User: The target is a TfoX N-terminal domain-containing protein from Alphaproteobacteria, possibly just one domain of it, and the binder is a nanobody. Where do they meet?

Target: MAIDEELSARVRDRLEGLEGLGEKKMFGGLCFLVNGHMVVAVSRRKSGEGSYLFRIGKENADAAKKLGRSEPMVHGGRKMSGFYYVDADDVSDAHFEEWISVAVENAFSLPPKA

Starting nanobody: EVQLVESGGGLVQPGGSLTLSCAASGSINKIAFVAWYRQAPGKKRELVADIESTGGLDVMDSVKGRFTISRDNAKNSVYLQMNSLRAEDTAVYYCAAMTITDDDEPYFHWGQGTLVTVSS

The two are predicted to dock like this:
Amino acid sequence: MAIDEELSARVRDRLEGLEGLGEKKMFGGLCFLVNGHMVVAVSRRKSGEGSYLFRIGKENADAAKKLGRSEPMVHGGRKMSGFYYVDADDVSDAHFEEWISVAVENAFSLPPKA
Amino acid sequence: EVQLVESGGGLVQPGGSLTLSCAASGSINKIAFVAWYRQAPGKKRELVADIESTGGLDVMDSVKGRFTISRDNAKNSVYLQMNSLRAEDTAVYYCAAMTITDDDEPYFHWGQGTLVTVSS
Repeated sequence: MAIDEELSARVRDRLEGLEGLGEKKMFGGLCFLVNGHMVVAVSRRKSGEGSYLFRIGKENADAAKKLGRSEPMVHGGRKMSGFYYVDADDVSDAHFEEWISVAVENAFSLPPKA
Repeated sequence: EVQLVESGGGLVQPGGSLTLSCAASGSINKIAFVAWYRQAPGKKRELVADIESTGGLDVMDSVKGRFTISRDNAKNSVYLQMNSLRAEDTAVYYCAAMTITDDDEPYFHWGQGTLVTVSS
């Protein structure tokens, strides 16, 4: 995976001005955080697929179901509650805004990470 | 505290093979994303291969066909199989991972590194 400048800029622009905003390069992608809590990670496969990994929190599974067009993150056959992959090349602007808004609200709902 | 521990490095002749492993020490946490990096003397650290929880993976062009990344979720471990090793593969190899706690909180870690030397 590699950093995609266009996808990263889109997320950065949307999150600009948020208190506690941070970025961390990892796995050839870029992770955005608020007060140390992950909001979204952005990456692109060498095969060309762009992906968002949103953290919306386990309490917001109904929002993910309503939004659709996502895959829950899975590890060893178990769903990782509150983590969803969204195809960055297929998401509408409106759905992107809804996903990122829920992710931001989730991050602000948590006590700041030390 | 979770630490990533690399193992499997060593001295090998050109054309040889090594398997590197990356495991979370004291692990109550799941390994979600893993990447192998390497750093040769006097060079920048570079991404070698990565694998995500869904099985999606990438391998850098210069080692494609020679290196394979895989994961064993039951052992909470990731492996880098290195075949047909060349002198230019000599480097310290690091794993980096995102781990997730039982409370679904992500954390990011780097391992300490394991040295691979390819020399005749």

Model: The site spans strands and loops of the target. It combines hydrophobic residues, including Met26, Phe27, Met80 and Phe83, with positive charges such as Arg45, Lys46, Arg55 and Lys113. The nanobody reaches it with all three CDR loops and some framework residues. Numbering is sequential along each chain and follows no antibody scheme. All structures here are computed, and every statement about binding is a prediction from a modelled interface.

User: How does the mutant I31M+D58A compare with the start?

Model: Its predicted affinity is far lower. In the starting nanobody, Asp58 of CDR2 forms a salt bridge with target Arg45 and hydrogen bonds to the backbone of Met1 and Lys46, while Ile31 of CDR1 only grazes target His75. Alanine cannot make those polar contacts, a plausible cost, but the mutant has no reliable placement and either replacement could be responsible.

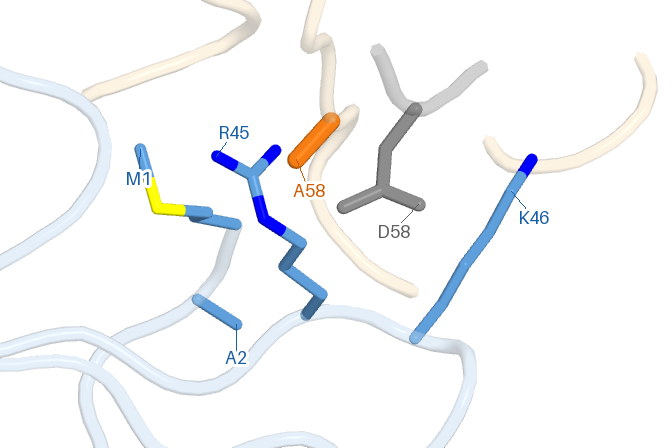
D58A near target Met1, Arg45 and Lys46, with the old side chain gray, the new one orange and target residues blue. Here and below, any dashes link polar atoms that lie close in one sampled model; the discussion ignores those that don't recur across predictions.

User: What about D104Y, in CDR3?

Model: The calculation strongly disfavors it. Binder Asp104 rests against target Ser81 and hydrogen bonds through its backbone to Arg55. Tyrosine could in principle keep a backbone bond, and with no dependable structure for the mutant, the contacts leave the loss unexplained.

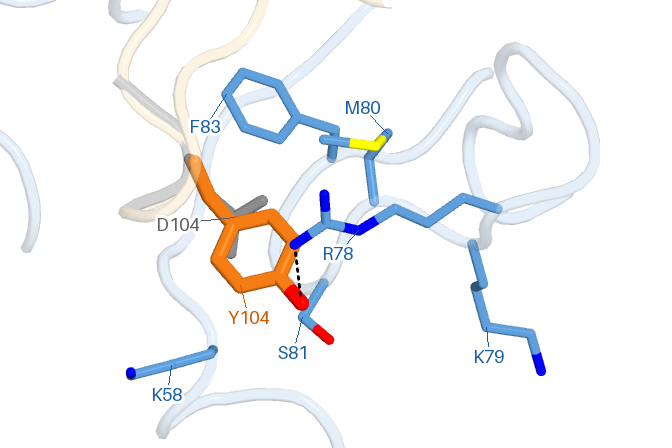
D104Y with target Lys58, Met80, Ser81 and Phe83.

User: And I31Y?

Model: The modelled interaction gets much weaker. Binder Ile31 hardly meets target His75, so there is little direct contact to lose. The larger ring might disturb the shape of CDR1, though its position is uncertain.

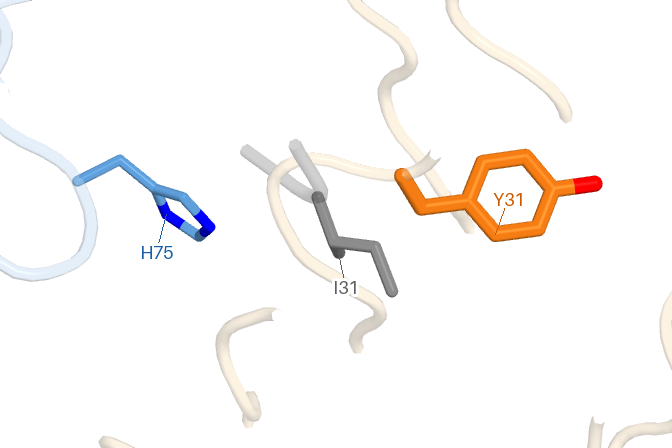
I31Y beside target His75.

User: What does A35Y+A97V do?

Model: It is predicted to destabilize the complex greatly. Ala35 in CDR1 lies against target Phe27, and Ala97 in CDR3 brushes target Met26 and Phe27. Both replacements add bulk near that ring, which suggests crowding, but the mutant cannot be placed reliably and their effects cannot be separated.

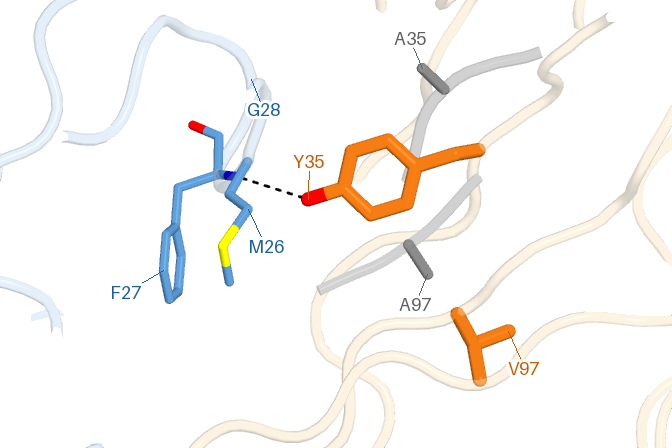
A35Y+A97V with target Met26, Phe27 and Gly28.

User: How does D50F fare?

Model: Predicted affinity falls sharply. Asp50 in CDR2 pairs with the charge of target Arg45 and hydrogen bonds to the backbone of Met1. The mutant's arrangement is unresolved, but phenylalanine can supply neither interaction, so this position probably needs a polar or acidic side chain.

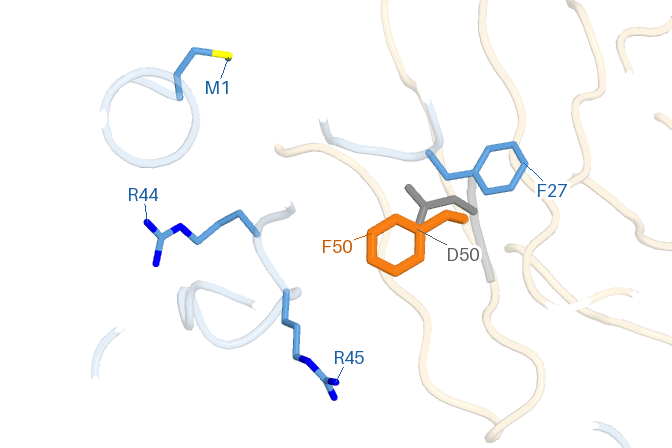
D50F among target Met1, Phe27, Arg44 and Arg45.

User: What happens with I31W+G56L?

Model: This pair is disfavored by the calculation. Binder Ile31 skims target His75, and Gly56 in CDR2 makes a backbone hydrogen bond to target Arg45. Leucine may restrict a turn that glycine allows, or tryptophan may be too large; no trustworthy structure distinguishes these possibilities.

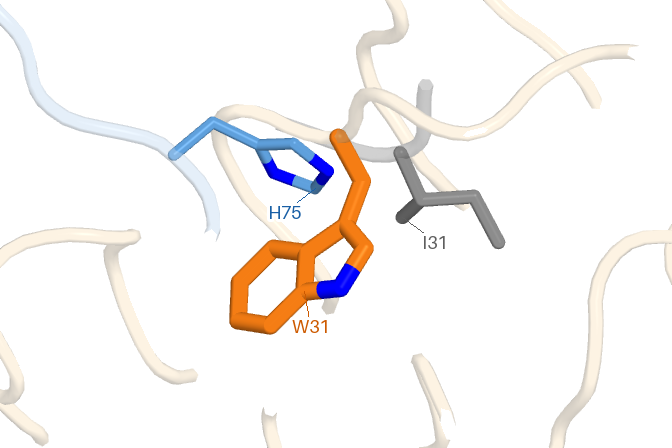
I31W next to target His75.

User: And D58N?

Model: The modelled interaction is far weaker. Asparagine is about the size of binder Asp58 and can still hydrogen bond, but it cannot form the salt bridge to target Arg45. Although the mutant's contacts are uncertain, this points to a need for the charge, consistent with the mutant containing D58A. The start remains the incumbent, the best design so far.

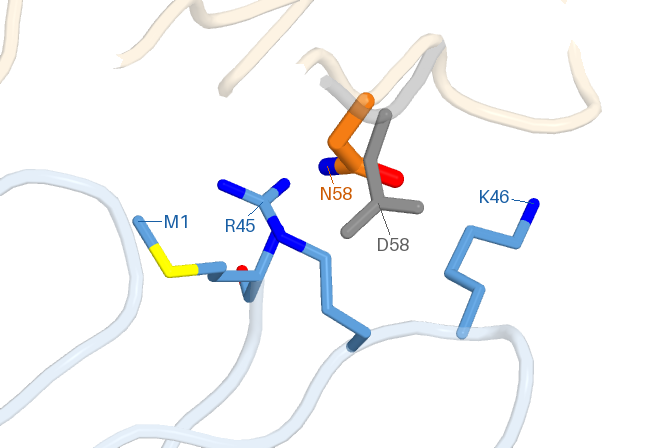
D58N laid onto the earlier design's pose, with target Met1, Arg45 and Lys46.

User: What about T54R, also in CDR2?

Model: It is predicted to stabilize the complex and becomes the incumbent. Binder Thr54 scarcely reaches target Val74, whereas arginine forms a salt bridge with Glu71, hydrogen bonds to Ser51 and lies against Tyr85. Its length and charge seem to recruit partners beyond threonine's reach. Elsewhere, binder Ser53 gains a hydrogen bond to target Tyr85, and binder Phe108 loses contact with target Cys31.

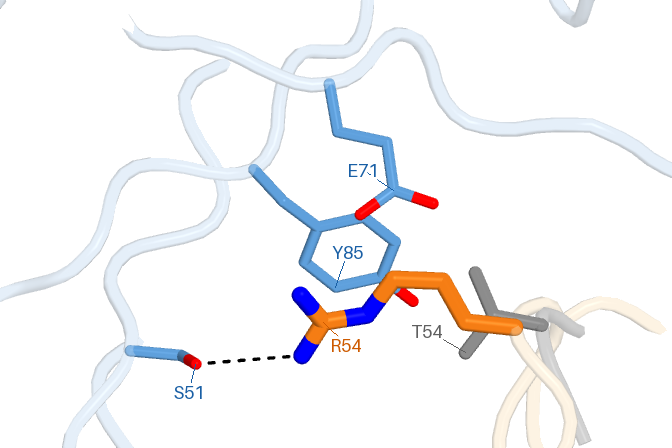
T54R with target Ser51, Glu71 and Tyr85.

User: With T54R carried forward, what does A96V do?

Model: Predicted affinity is much lower. Ala96 in CDR3 makes only a glancing contact with target Phe27 in the incumbent. There may be no room for a branched side chain, although the mutant gives no reliable structure to confirm that.

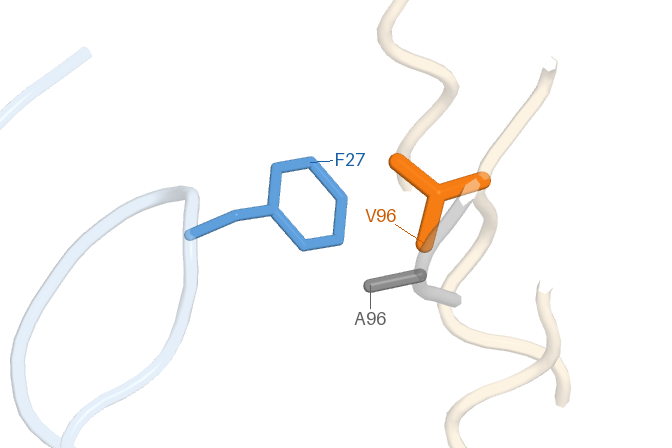
A96V near target Phe27.

User: How does I31Y behave on this background?

Model: Again the calculation strongly disfavors it. Binder Ile31 now hydrogen bonds through its backbone to target His75, while the tyrosine mutant has no settled placement. An effect on loop shape would fit both backgrounds, but remains a guess.

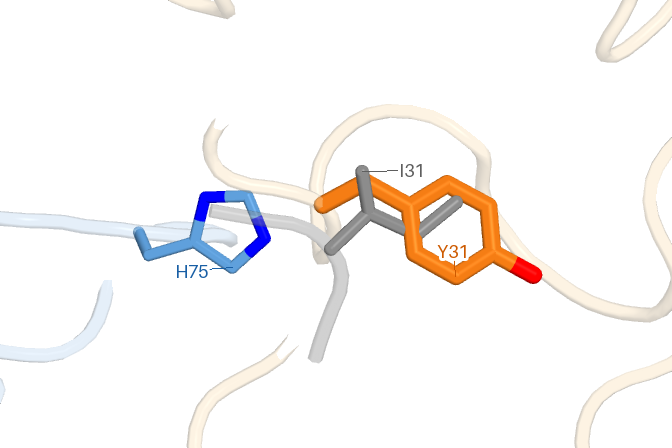
I31Y alongside target His75.

User: And L57I?

Model: Predicted affinity is essentially unchanged, so the incumbent keeps Leu57. Either residue at this CDR2 position bonds to target Arg45 through its backbone, which may explain the tolerance. Other contacts shift both ways: binder Ala32 gains packing against target Met80, for example, while binder Asp50 loses its salt bridge to target Arg45.

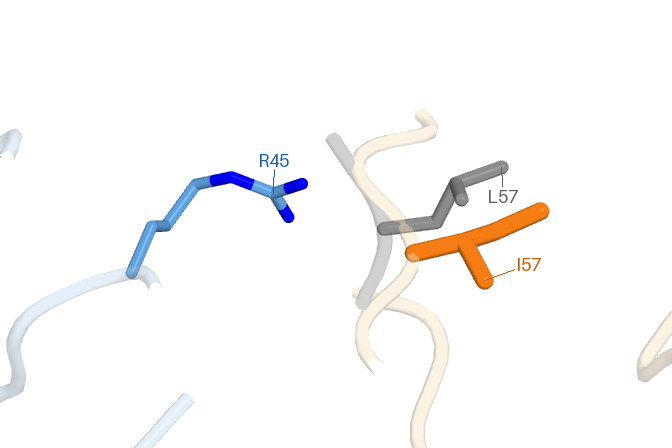
L57I beside target Arg45.

User: What does D104Y do now that Arg54 is present?

Model: The modelled interaction gets stronger, and this mutant becomes the incumbent. Binder Tyr104 keeps the backbone bond to target Arg55 and the contact with Ser81, and adds packing against Lys58 and Met80, whose long side chains plausibly suit an aromatic ring. The same replacement is strongly disfavored without T54R, so the prediction depends on background in a way the contacts do not explain.

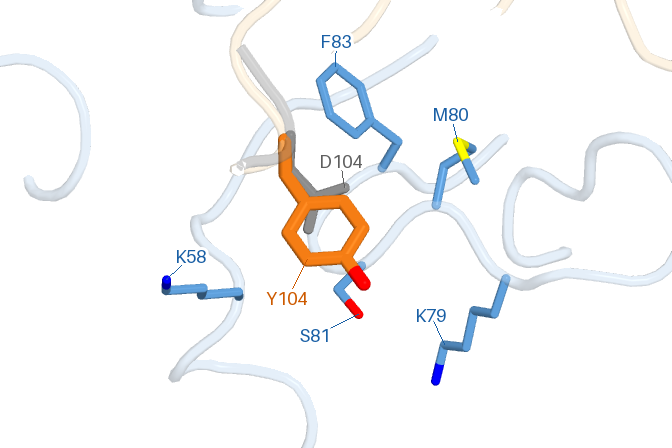
D104Y amid target Lys58, Met80, Ser81 and Phe83.

User: How about E52D, in CDR2?

Model: It is favored by the calculation and joins the incumbent. Binder Glu52 has a salt bridge to target Arg45 and a hydrogen bond to Tyr85; aspartate retains only the salt bridge. A shorter acid might fit more easily, but no new contact accounts for the gain.

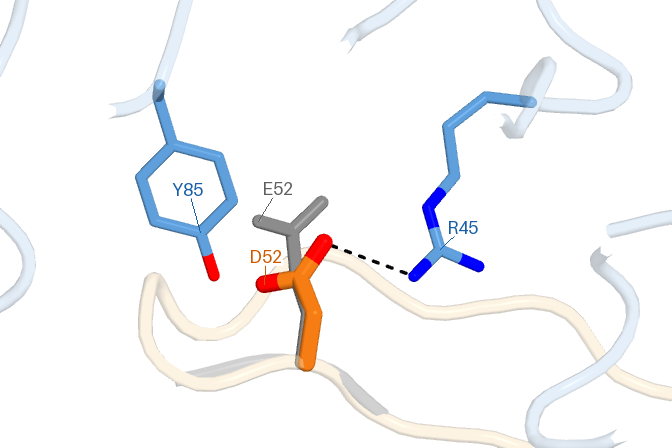
E52D with target Arg45 and Tyr85.

User: What comes of V34A+D50E?

Model: Predicted affinity is higher, and both replacements are carried forward. Position 34 in CDR1 just grazes target Phe27 either way. Binder Glu50 keeps the salt bridge to target Arg45 and the packing against Met1, but hydrogen bonds to the backbone of Gly28 instead of Met1.

The neighbors rearrange too. Binder Phe33 and Tyr37 gain packing against target Met26 and Phe27 respectively, as binder Met98 leaves Phe27. Target Arg45 loses its salt bridge with binder Asp52, and its backbone partner switches from Gly56 to Leu57. The longer acid may drive this, but neither replacement can be credited alone.

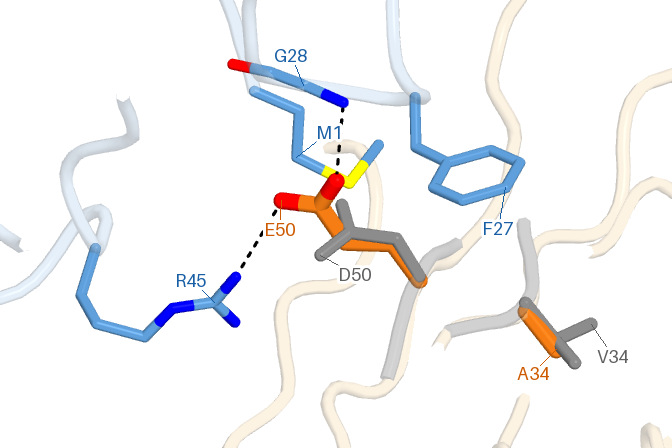
V34A+D50E with target Met1, Phe27, Gly28 and Arg45.

User: And Y104Q?

Model: That is predicted to destabilize the complex, so Tyr104 stays. Glutamine preserves the backbone bond to target Arg55 and adds a hydrogen bond to the backbone of Ser81, but gives up the ring's packing against Lys58, Met80 and Ser81. Binder Tyr37 also loses its packing against target Phe27. Covering this surface appears to be worth more than the added polar bond.

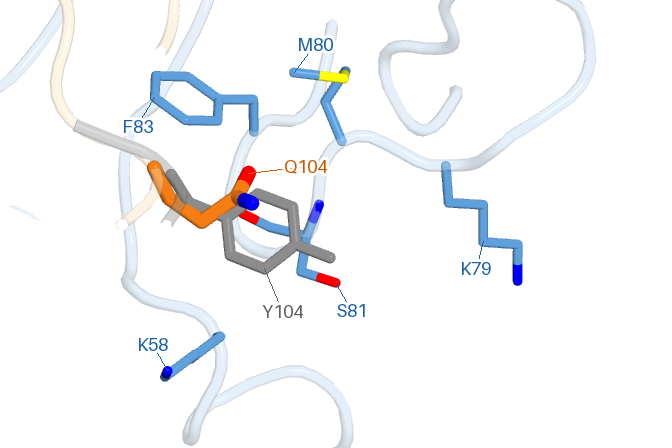
Y104Q near target Lys58, Met80, Ser81 and Phe83.

User: How does K30H+R54V compare?

Model: The modelled interaction becomes much weaker. In CDR1, His30 touches target His75 as lysine does, and adds Met80. Binder Val54, however, only brushes target Val74, forfeiting arginine's contacts with Ser51, Glu71 and Tyr85. Binder Glu50 and Leu57 also lose their bonds to target Arg45. Removal of arginine is the likelier cause, given T54R alone, but K30H may contribute.

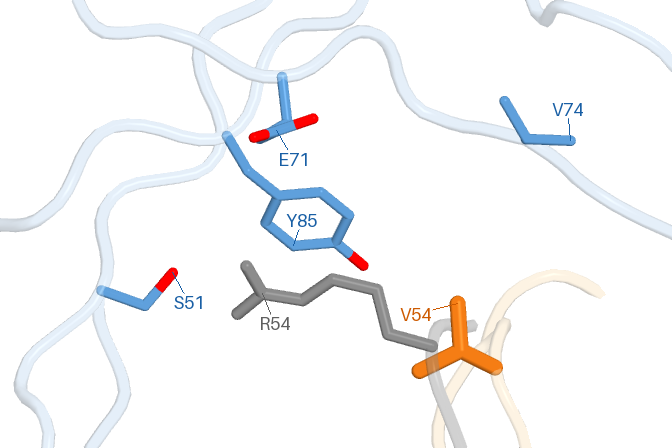
R54V with target Ser51, Glu71, Val74 and Tyr85.

User: Which design ranks highest overall?

Model: The incumbent carrying V34A+D50E+E52D+T54R+D104Y. Its predicted affinity is far higher than the start's, and its interface is modelled with confidence.

Its sequence: EVQLVESGGGLVQPGGSLTLSCAASGSINKIAFAAWYRQAPGKKRELVAEIDSRGGLDVMDSVKGRFTISRDNAKNSVYLQMNSLRAEDTAVYYCAAMTITDDYEPYFHWGQGTLVTVSS

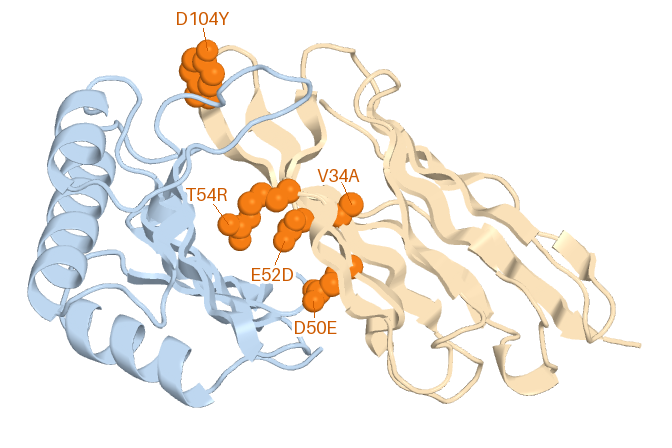
The whole final complex, with the target pale blue, the binder pale orange and side chains that differ from the start as orange spheres.

User: What does this target want from a binder?

Model: The predictions favor acids at binder positions 50 and 58, facing target Arg45, and a long positive side chain at 54, reaching target Glu71. They prefer aspartate to glutamate at binder position 52, while the preference for Glu50 is seen only together with Ala34. With Arg54 present, they favor tyrosine at 104, against target Lys58 and Met80.

Some unvaried positions also carry the modelled interface. Binder Phe33, Tyr37 and Phe108 cover the patch around target Met26 and Phe27, binder Ile100 and Pro106 meet target Phe83, and binder Glu105 pairs with target Arg55 and Lys113.

The predictions argue against neutralizing binder positions 50 or 58, putting tyrosine in place of Ile31, or enlarging the alanines near target Phe27. That last caution rests on Ala96 individually, and on Ala35 and Ala97 only as a pair.